Side-chain changes in a minibinder designed against a DUF4258 domain-containing protein

The target was a DUF4258 domain-containing protein from the endosymbiont GvMRE of Glomus versiforme.

Target sequence: MLKKKLPQKPTNLRPYPYSAIINKRWFTKLEVSPYYEKHNQEYLEALRKRGIKLTPKLTEKLITDDLIRKLAQKLDGEKVDSEGRYYYWTYYSFRVYWGVKAYRLVWCVADNEPHILGIMDCYRQSRFDKDN

Starting binder sequence: QLDHEAAARAVAIKRKLKKLLGKDAKIKLYLSNDSNTVYVKYKGKLYSIEYEIDYEGIVTFKNIKEVESVPEGFHNVFN

Predicted structure:
């Protein structure tokens, strides 16, 4: 009996090996959504509109899967309160540092895949916004 | 139904609302995949809020209006 369409897992997630204990649960796989790349595109477009040429320092604001993997490793040993539920996913976010640069990492965990950390978004965050 | 991108936007919106209203504020959010309007239930009243989220996750609100109902196509997230 099919009365409504249930939300489906995104089909374009990029998988990586992973090992971390978060909220006392062991995660063994990382999956990364490409959605964060939209932030890079918006950043580059903002530079273009201002006539600003890309320099190595400005390139450091670009987010990559490799950076996300490093940031996700920083979650090992952390206790993070849930942001809430949507169907059978629980969403989380946390402020994570790489050097002096702060990022917000957004992830979810599905009830039926509790060992997979699903990175749904990542963006650079002002160091003056110290919410966790 | 909301996609996971809309759910990610909801995280940022919820965090901004909690910053403005207090970390213990009881709010309900309703979003659509294709709209920059969020509906917010707070203290027994319903509001429509237009939002923007920049590439650094900064949320800006405008055109806040008290409204009577949540339109079709908007879905609750993060009860």
């Amino acid at each position: 009996m099919l009365k409504k369409k249930l939300p489906q897992k995104p089909t374009n997630l990029r998988p990586y090996p992973y090992s971390a204990i978060i909220n006392k649960r062991w995660f063994t796989k990382l999956e990364v959504s490409p959605y964060y790349e939209k932030h890079n595109q918006e950043y580059l477009e903002a530079l273009r509109k201002r006539g600003i040429k890309l320099t190595p320092k400005l390139t450091e604001k670009l987010i990559t899967d490799d950076l996300i993997r490093k940031l996700a490793q920083k979650l090992d040993g952390e206790k993070v309160d849930s942001e809430g539920r949507y169907y059978y996913w629980t969403y989380y976010s946390f402020r994570v540092y790489w050097g002096v640069k702060a990022y917000r990492l957004v992830w979810c965990v599905a009830d039926n895949e509790p060992h997979i950390l699903g990175i749904m978004d990542c963006y650079r965050q002002s160091r003056f916004d110290k919410d966790n | 139904q909301l996609d996971h991108e809309a759910a990610a936007r909801a995280v940022a919106i919820k965090r901004k609302l909690k910053k403005l209203l207090g970390k213990d504020a009881k709010i309900k959010l309703y979003l659509s995949n294709d709209s920059n309007t969020v509906y917010v239930k707070y203290k027994g009243k319903l509001y429509s809020i237009e939002y923007e989220i920049d590439y650094e996750g900064i949320v800006t609100f405008k055109n806040i209006k008290e409204v009577e109902s949540v339109p079709e196509g908007f879905h609750n997230v993060f009860n």

All structures and all shifts in binding were computed predictions, and none was checked by measurement.

The first candidate carried F78N, in the binder's C-terminal loop, and binding was predicted to fall sharply. Phe78 had rested against target Gly84, Arg85 and Tyr91 and formed a backbone-to-backbone hydrogen bond with Arg85, whereas Asn78 only grazed Arg85. Binder His4 also lost its packing against target Tyr91, although binder Lys19 gained a salt bridge to target Asp131. A small polar amide probably could not replace the broad ring that held this end of the binder down. The starting design remained the reference.

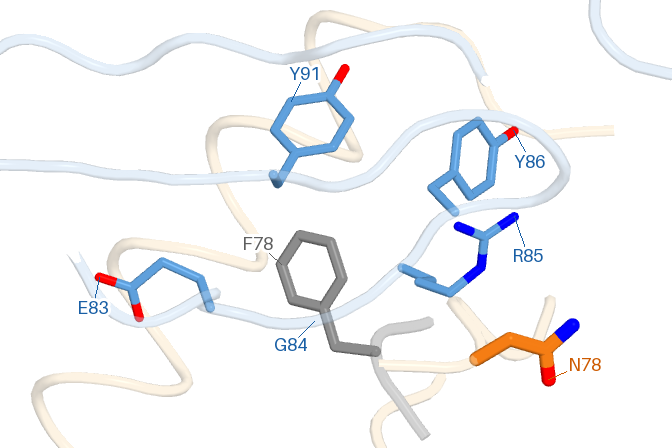
F78N near target Glu83, Gly84, Arg85, Tyr86 and Tyr91, with the old side chain in gray, the new one in orange and target residues in blue. Dashes in these pictures mark polar contacts in a single prediction; only those that persist from model to model count as bonds in the text.

All told, the E56G variant was predicted to bind about as well as the reference. Glu56, in a binder loop, had formed a salt bridge with target Lys61, and glycine left only slight contact with target Tyr123 and Arg124. The bridge appeared dispensable, perhaps because water competes well for such charged partners. The change was not kept.

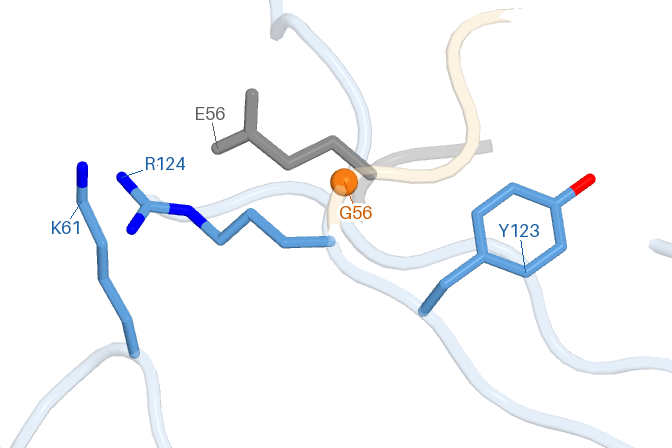
E56G near target Lys61, Tyr123 and Arg124.

Per the model, R15K, in the binder's first helix, probably impaired recognition of the target. Like arginine, lysine formed a salt bridge with target Glu83 and lay against the similarly charged target Arg104. It did not reproduce the hydrogen bond to the backbone of target Asn132, and binder Phe78 lost its packing against target Arg85. Positive charge alone thus seemed insufficient, and the reach and extra hydrogen-bond donors of arginine may have mattered. Arg15 was retained.

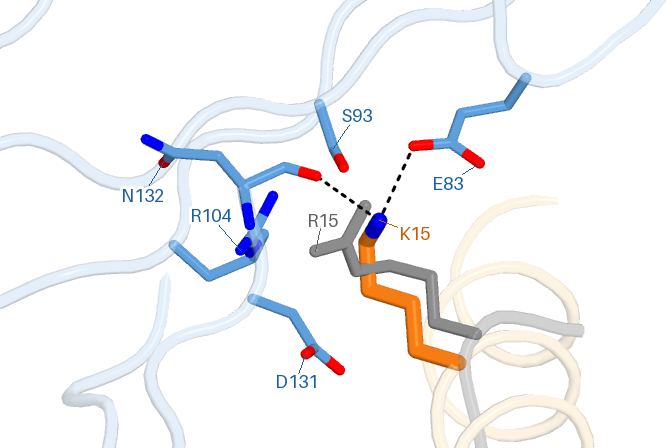
R15K near target Glu83, Ser93, Arg104, Asp131 and Asn132.

With Q1E applied at the binder's N-terminus, predicted binding stayed flat. Gln1 had touched target Pro7 and hydrogen-bonded to target Tyr87. Glu1 kept that bond and leaned against target Lys5 instead of Pro7. The added negative charge brought no evident benefit, and the reference stood.

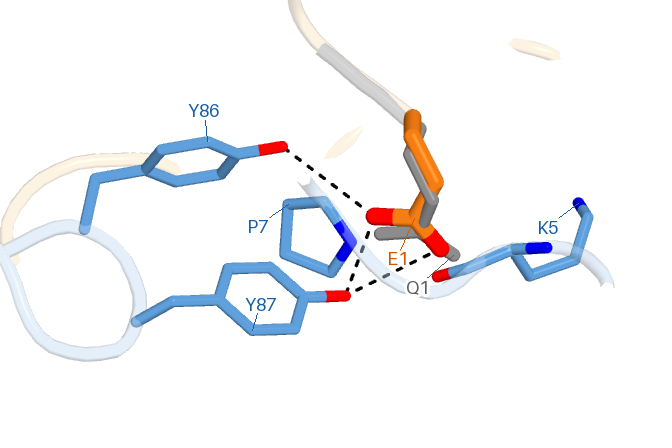
Q1E near target Lys5, Pro7, Tyr86 and Tyr87.

The L2Q variant, altered in the same loop, was likewise expected to bind no differently. Leu2 had lain against target Tyr86 and made a backbone hydrogen bond to it, while Gln2 had no stable partner. Binder Asp3 and His4 took up contact with Tyr86 and binder Gln1 reached target Pro10, though binder Phe78 lost its packing against target Arg85. These neighbors may have made up for the leucine. The change was not adopted.

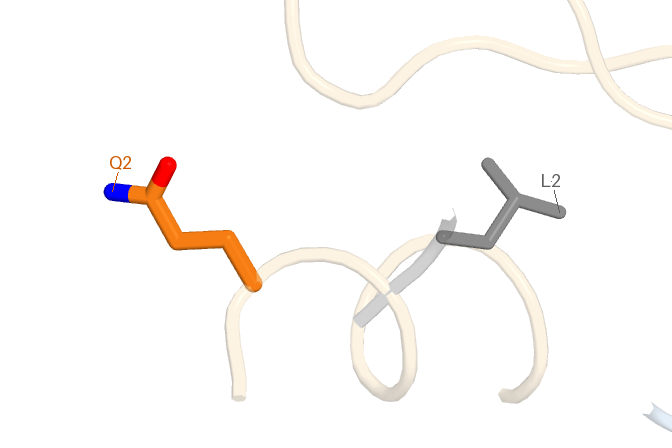
L2Q with the old binder laid onto the new pose, where no target residue is close enough to be drawn.

According to the model, A7V, in the first helix, probably enhanced recognition of the target. Ala7 had contacted only target Tyr91, whereas Val7 touched both Tyr91 and target Tyr86. The branched nonpolar side chain presumably filled space beside the aromatic rings that a methyl group had left open. This candidate became the reference.

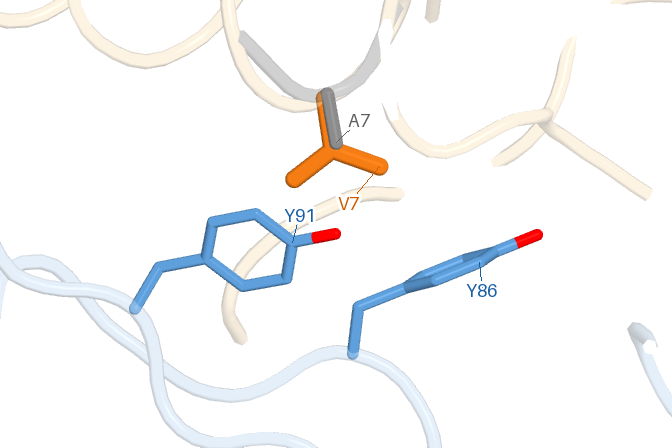
A7V near target Tyr86 and Tyr91.

When V11K and R15L were applied together in the first helix, predicted binding dropped steeply. In the reference, Val11 had rested against target Glu83. Arg15 had formed salt bridges with target Glu83 and Asp131, touched target Arg104 and hydrogen-bonded to the backbone of target Asn132. The candidate could not be placed reliably on the target, so its contacts were unknown. Leucine could not have supplied the polar bonds of arginine, and lysine may have fitted poorly in place of valine, but the effects could not be separated. Neither change was kept.

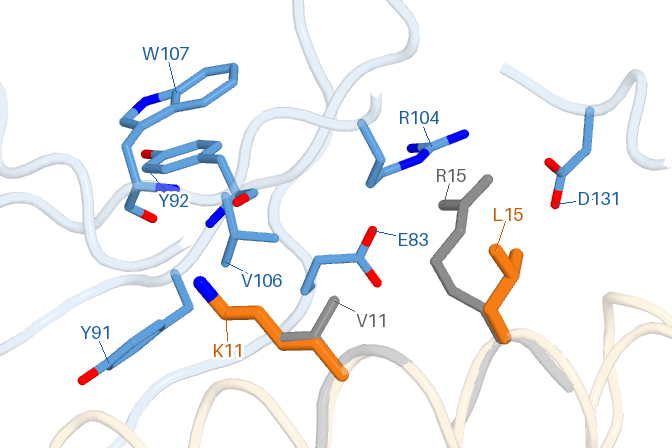
V11K and R15L, with the variant laid onto the earlier design's pose, near target Glu83, Tyr91, Tyr92, Arg104, Val106, Trp107 and Asp131.

Overall, the variant combining Q1S and N76Q, in the binder's two terminal loops, was predicted to bind more strongly. Ser1 touched target Pro7 as Gln1 had, and Gln76, like Asn76, only brushed target Tyr86. The new contact was between neighboring binder Val77 and Tyr86. A better-seated C-terminal loop was one possibility, but the contacts explained little and neither change could be credited alone. Both were carried into the new reference.

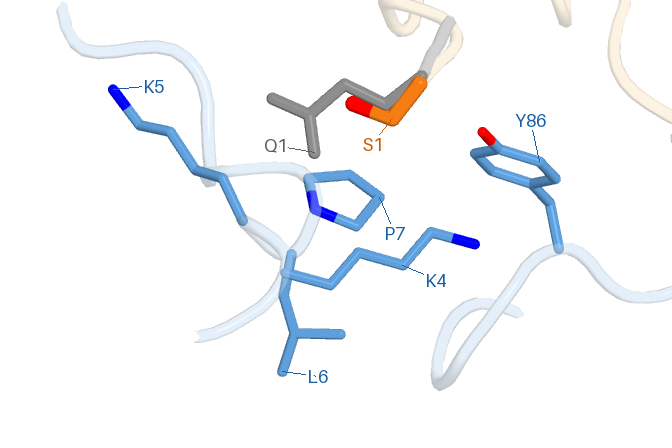
Q1S near target Lys4, Lys5, Leu6, Pro7 and Tyr86.

In the model, H4Y, early in the first helix, probably weakened recognition of the target. His4 had sat against target Pro10, Trp89 and Met120 and hydrogen-bonded to target Tyr91. Tyr4 kept Pro10 and Met120 and reached target Cys108, but lost Trp89 and the hydrogen bond. Binder Glu5, Val7 and Ala8 gained contacts with target Lys38, Met120 and Tyr35, respectively, while binder Val7, Arg15 and Phe78 lost packing against target Tyr86, Glu83 and Arg85. This spread of effects suggested that the larger, rigid ring had displaced the helix. His4 was retained.

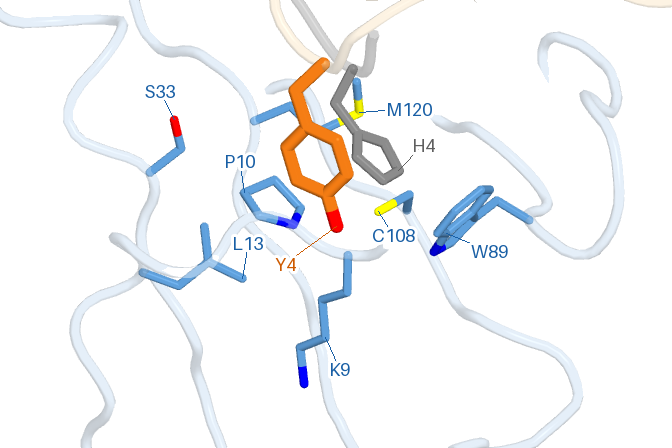
H4Y near target Lys9, Pro10, Leu13, Ser33, Trp89, Cys108 and Met120.

With A12M introduced into the first helix, binding was predicted to go up. Ala12 had scarcely reached target Tyr123, whereas Met12 lay against both Tyr123 and target Arg104. Ile53, in the binder's third strand, also gained contact with Tyr123, while binder Lys19 lost a salt bridge to target Asp129. The long, flexible methionine probably covered surface that alanine had left unused, outweighing the lost bridge. This candidate became the reference.

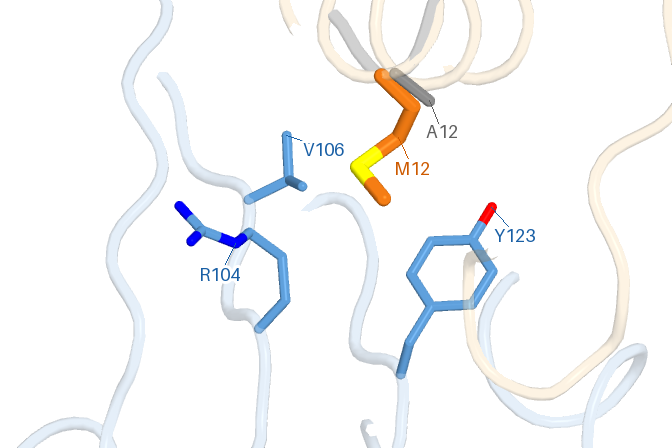
A12M near target Arg104, Val106 and Tyr123.

On balance, the H4L variant was computed to bind no differently. Leucine preserved the helix's contacts with target Pro10, Trp89 and Met120 and hydrogen-bonded to target Tyr91 through its backbone. Binder Ser1 added hydrogen bonding to the backbone of target Lys5 and contact with target Leu6. The histidine ring therefore did not appear essential when a side chain of similar size covered the same nonpolar patch. The reference was unchanged.

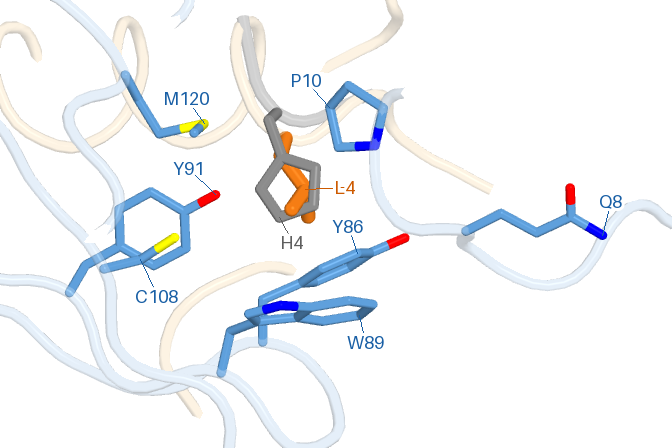
H4L near target Gln8, Pro10, Tyr86, Trp89, Tyr91, Cys108 and Met120.

Per the model, V7M probably left recognition of the target intact. Met7 touched target Tyr86 and Tyr91, just as valine had from this helical position. Binder His4 gained contact with target Cys108 but lost its hydrogen bond to Tyr91, and binder Ala8 reached target Met120. Once both tyrosines were engaged, extra length seemed to add nothing, and Val7 was kept.

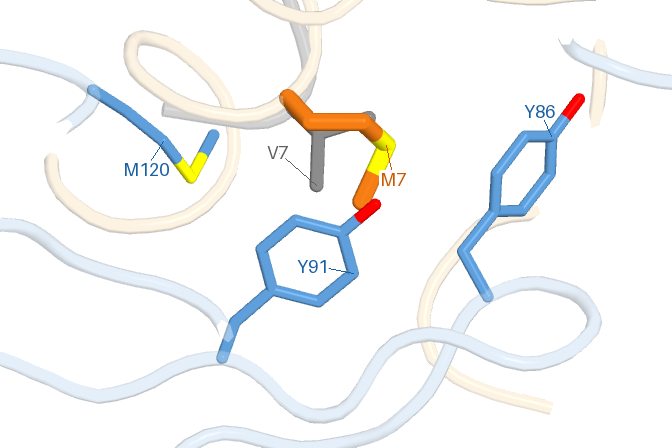
V7M near target Tyr86, Tyr91 and Met120.

With S1E at the N-terminus and V11E in the first helix, predicted binding went down markedly. Glu1 kept the contact with target Pro7. Glu11 touched target Glu83 and Val106, as valine had, and added contact with target Ser93 and hydrogen bonds to Ser93 and target Tyr123, but it put a negative charge beside Glu83. Binder Met12, Arg15 and Ile53 lost packing against target Arg104, Glu83 and Tyr123, respectively. Salt bridges from binder Lys14 to Glu83 and binder Lys19 to target Asp129, and contact between binder Phe78 and Glu83, did not compensate. Because glutamate had been tolerated at position 1 in an earlier background, repulsion at position 11 was the likelier cause, though it was not isolated. Both changes were discarded.

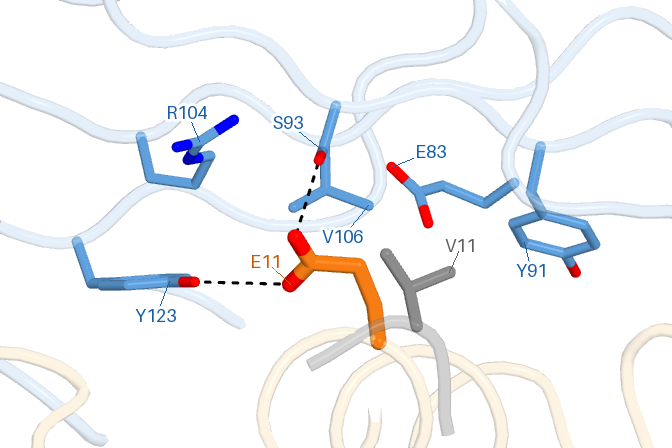
V11E near target Glu83, Tyr91, Ser93, Arg104, Val106 and Tyr123.

All told, the H4R variant was expected to bind much like the reference. Arg4 lay against target Trp89, Tyr91 and Met120, giving up target Pro10 and the hydrogen bond to Tyr91. Binder Ser1 left target Pro7, while binder Glu5 hydrogen-bonded to target Ser33, and binder Ala8 and Arg9 settled against target Val106 and Tyr35, respectively. Although large, arginine is flexible, which may have let it adapt where tyrosine could not. The change was not kept.

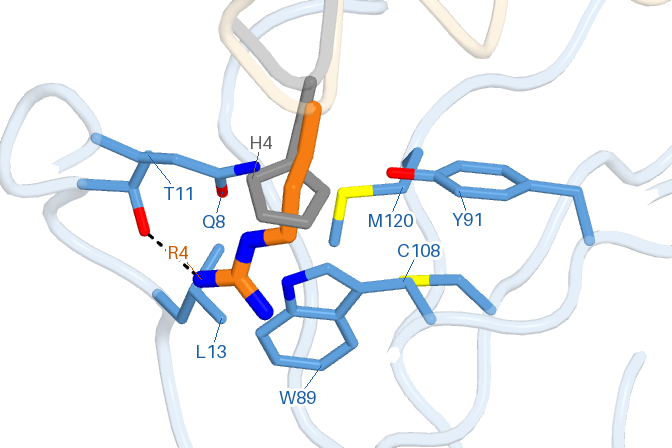
H4R near target Gln8, Thr11, Leu13, Trp89, Tyr91, Cys108 and Met120.

By the model's estimate, S1P probably left recognition unaffected. Proline touched target Pro7 as serine had, and no other contact shifted. This was consistent with a permissive chain end that did not need the serine hydroxyl. Ser1 stayed in the reference.

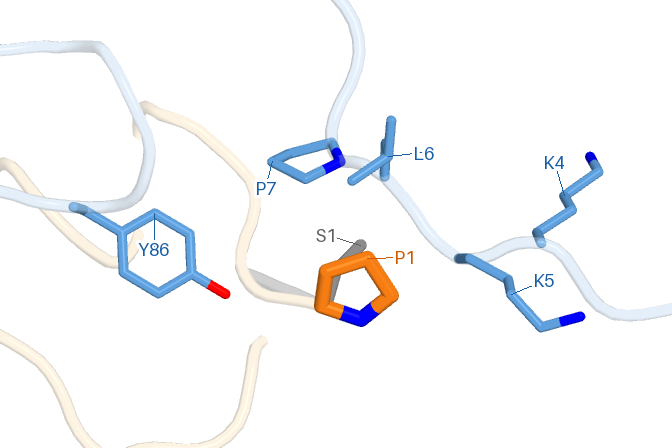
S1P near target Lys4, Lys5, Leu6, Pro7 and Tyr86.

When H4V and R9F were applied to the first helix, binding was predicted to decline greatly. Val4 kept the contacts with target Pro10, Trp89 and Met120 and made a backbone hydrogen bond to target Tyr91. Phe9 rested against target Tyr35, to which Arg9 had hydrogen-bonded. Binder Ser1 gained a hydrogen bond to target Lys5, and binder Glu5 engaged target Pro10 and Ser33. Farther away, binder Met12, Ile53 and Tyr55 lost contact with target Arg104, Tyr123 and His39, respectively. The binder may have tilted away from that side of the site, but neither change was tried alone, so the cause remained open. Neither was retained.

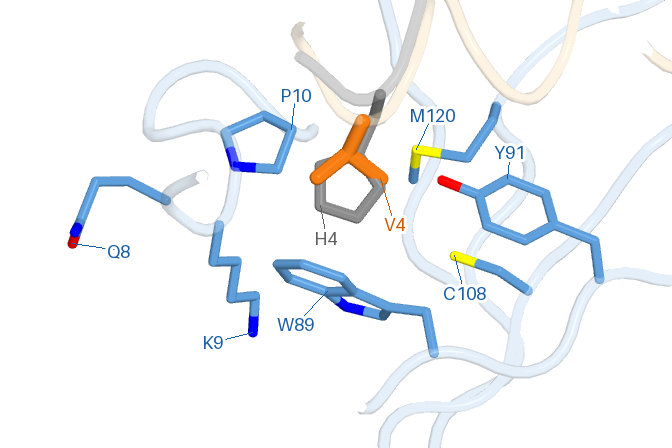
H4V near target Gln8, Lys9, Pro10, Trp89, Tyr91, Cys108 and Met120.

The K14R variant, also altered in the first helix, was predicted to bind no differently overall. Arg14 preserved the lysine's hydrogen bond to the backbone of target Glu83 and added packing and a salt bridge with that residue. Binder Ser1 gained a hydrogen bond to target Lys5, and binder Arg15 gained contact with target Arg104. The added contacts did not account for the flat result, and either basic residue appeared adequate. Lys14 was kept.

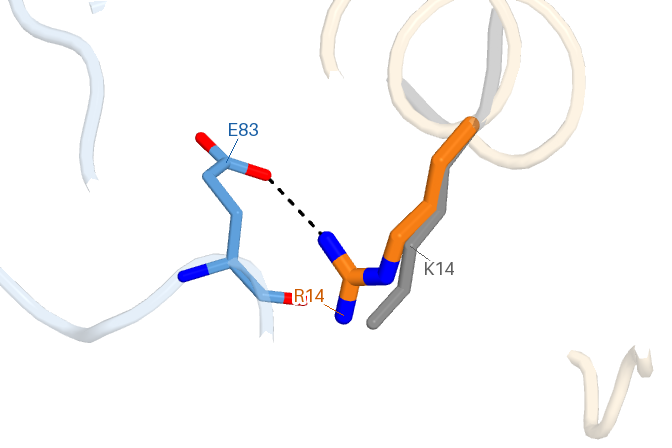
K14R near target Glu83.

The best design was the reference established by A12M, which carried Q1S, A7V, A12M and N76Q. It was predicted to bind far better than the starting design, and its interface was modelled with confidence.

Final binder sequence: SLDHEAVARAVMIKRKLKKLLGKDAKIKLYLSNDSNTVYVKYKGKLYSIEYEIDYEGIVTFKNIKEVESVPEGFHQVFN

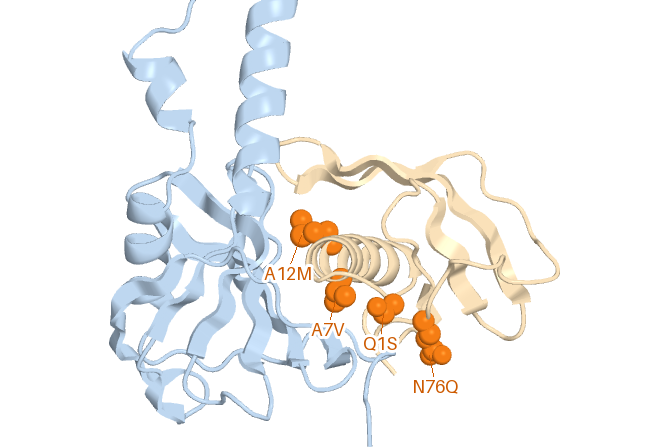
The whole final complex, with the target in pale blue, the binder in pale orange and the side chains that differ from the start as orange spheres.

Taken together, the predictions favored a binder helix with well-fitted nonpolar side chains: valine or methionine at position 7 against target Tyr86 and Tyr91, and methionine at position 12 against target Arg104 and Tyr123. They also favored Phe78 over target Gly84, Arg85 and Tyr91, and Arg15 pairing with target Glu83 while reaching the backbone of target Asn132. Binder position 4 accepted histidine, leucine or arginine beside target Trp89 and Met120, and position 14 accepted either lysine or arginine. Binder Tyr55 lay against target His39, Glu42 and Tyr43 but was never varied. Binder positions 1, 2 and 56 tolerated the single changes tried, and Ser1 and Gln76 were favored as a pair.

The predictions disfavored asparagine at binder position 78, lysine at 15 and tyrosine at 4. They also argued for keeping Val11 against target Glu83 and Val106 instead of placing a charge there, and for keeping Arg9 by target Tyr35, although the evidence at both positions came only from paired changes.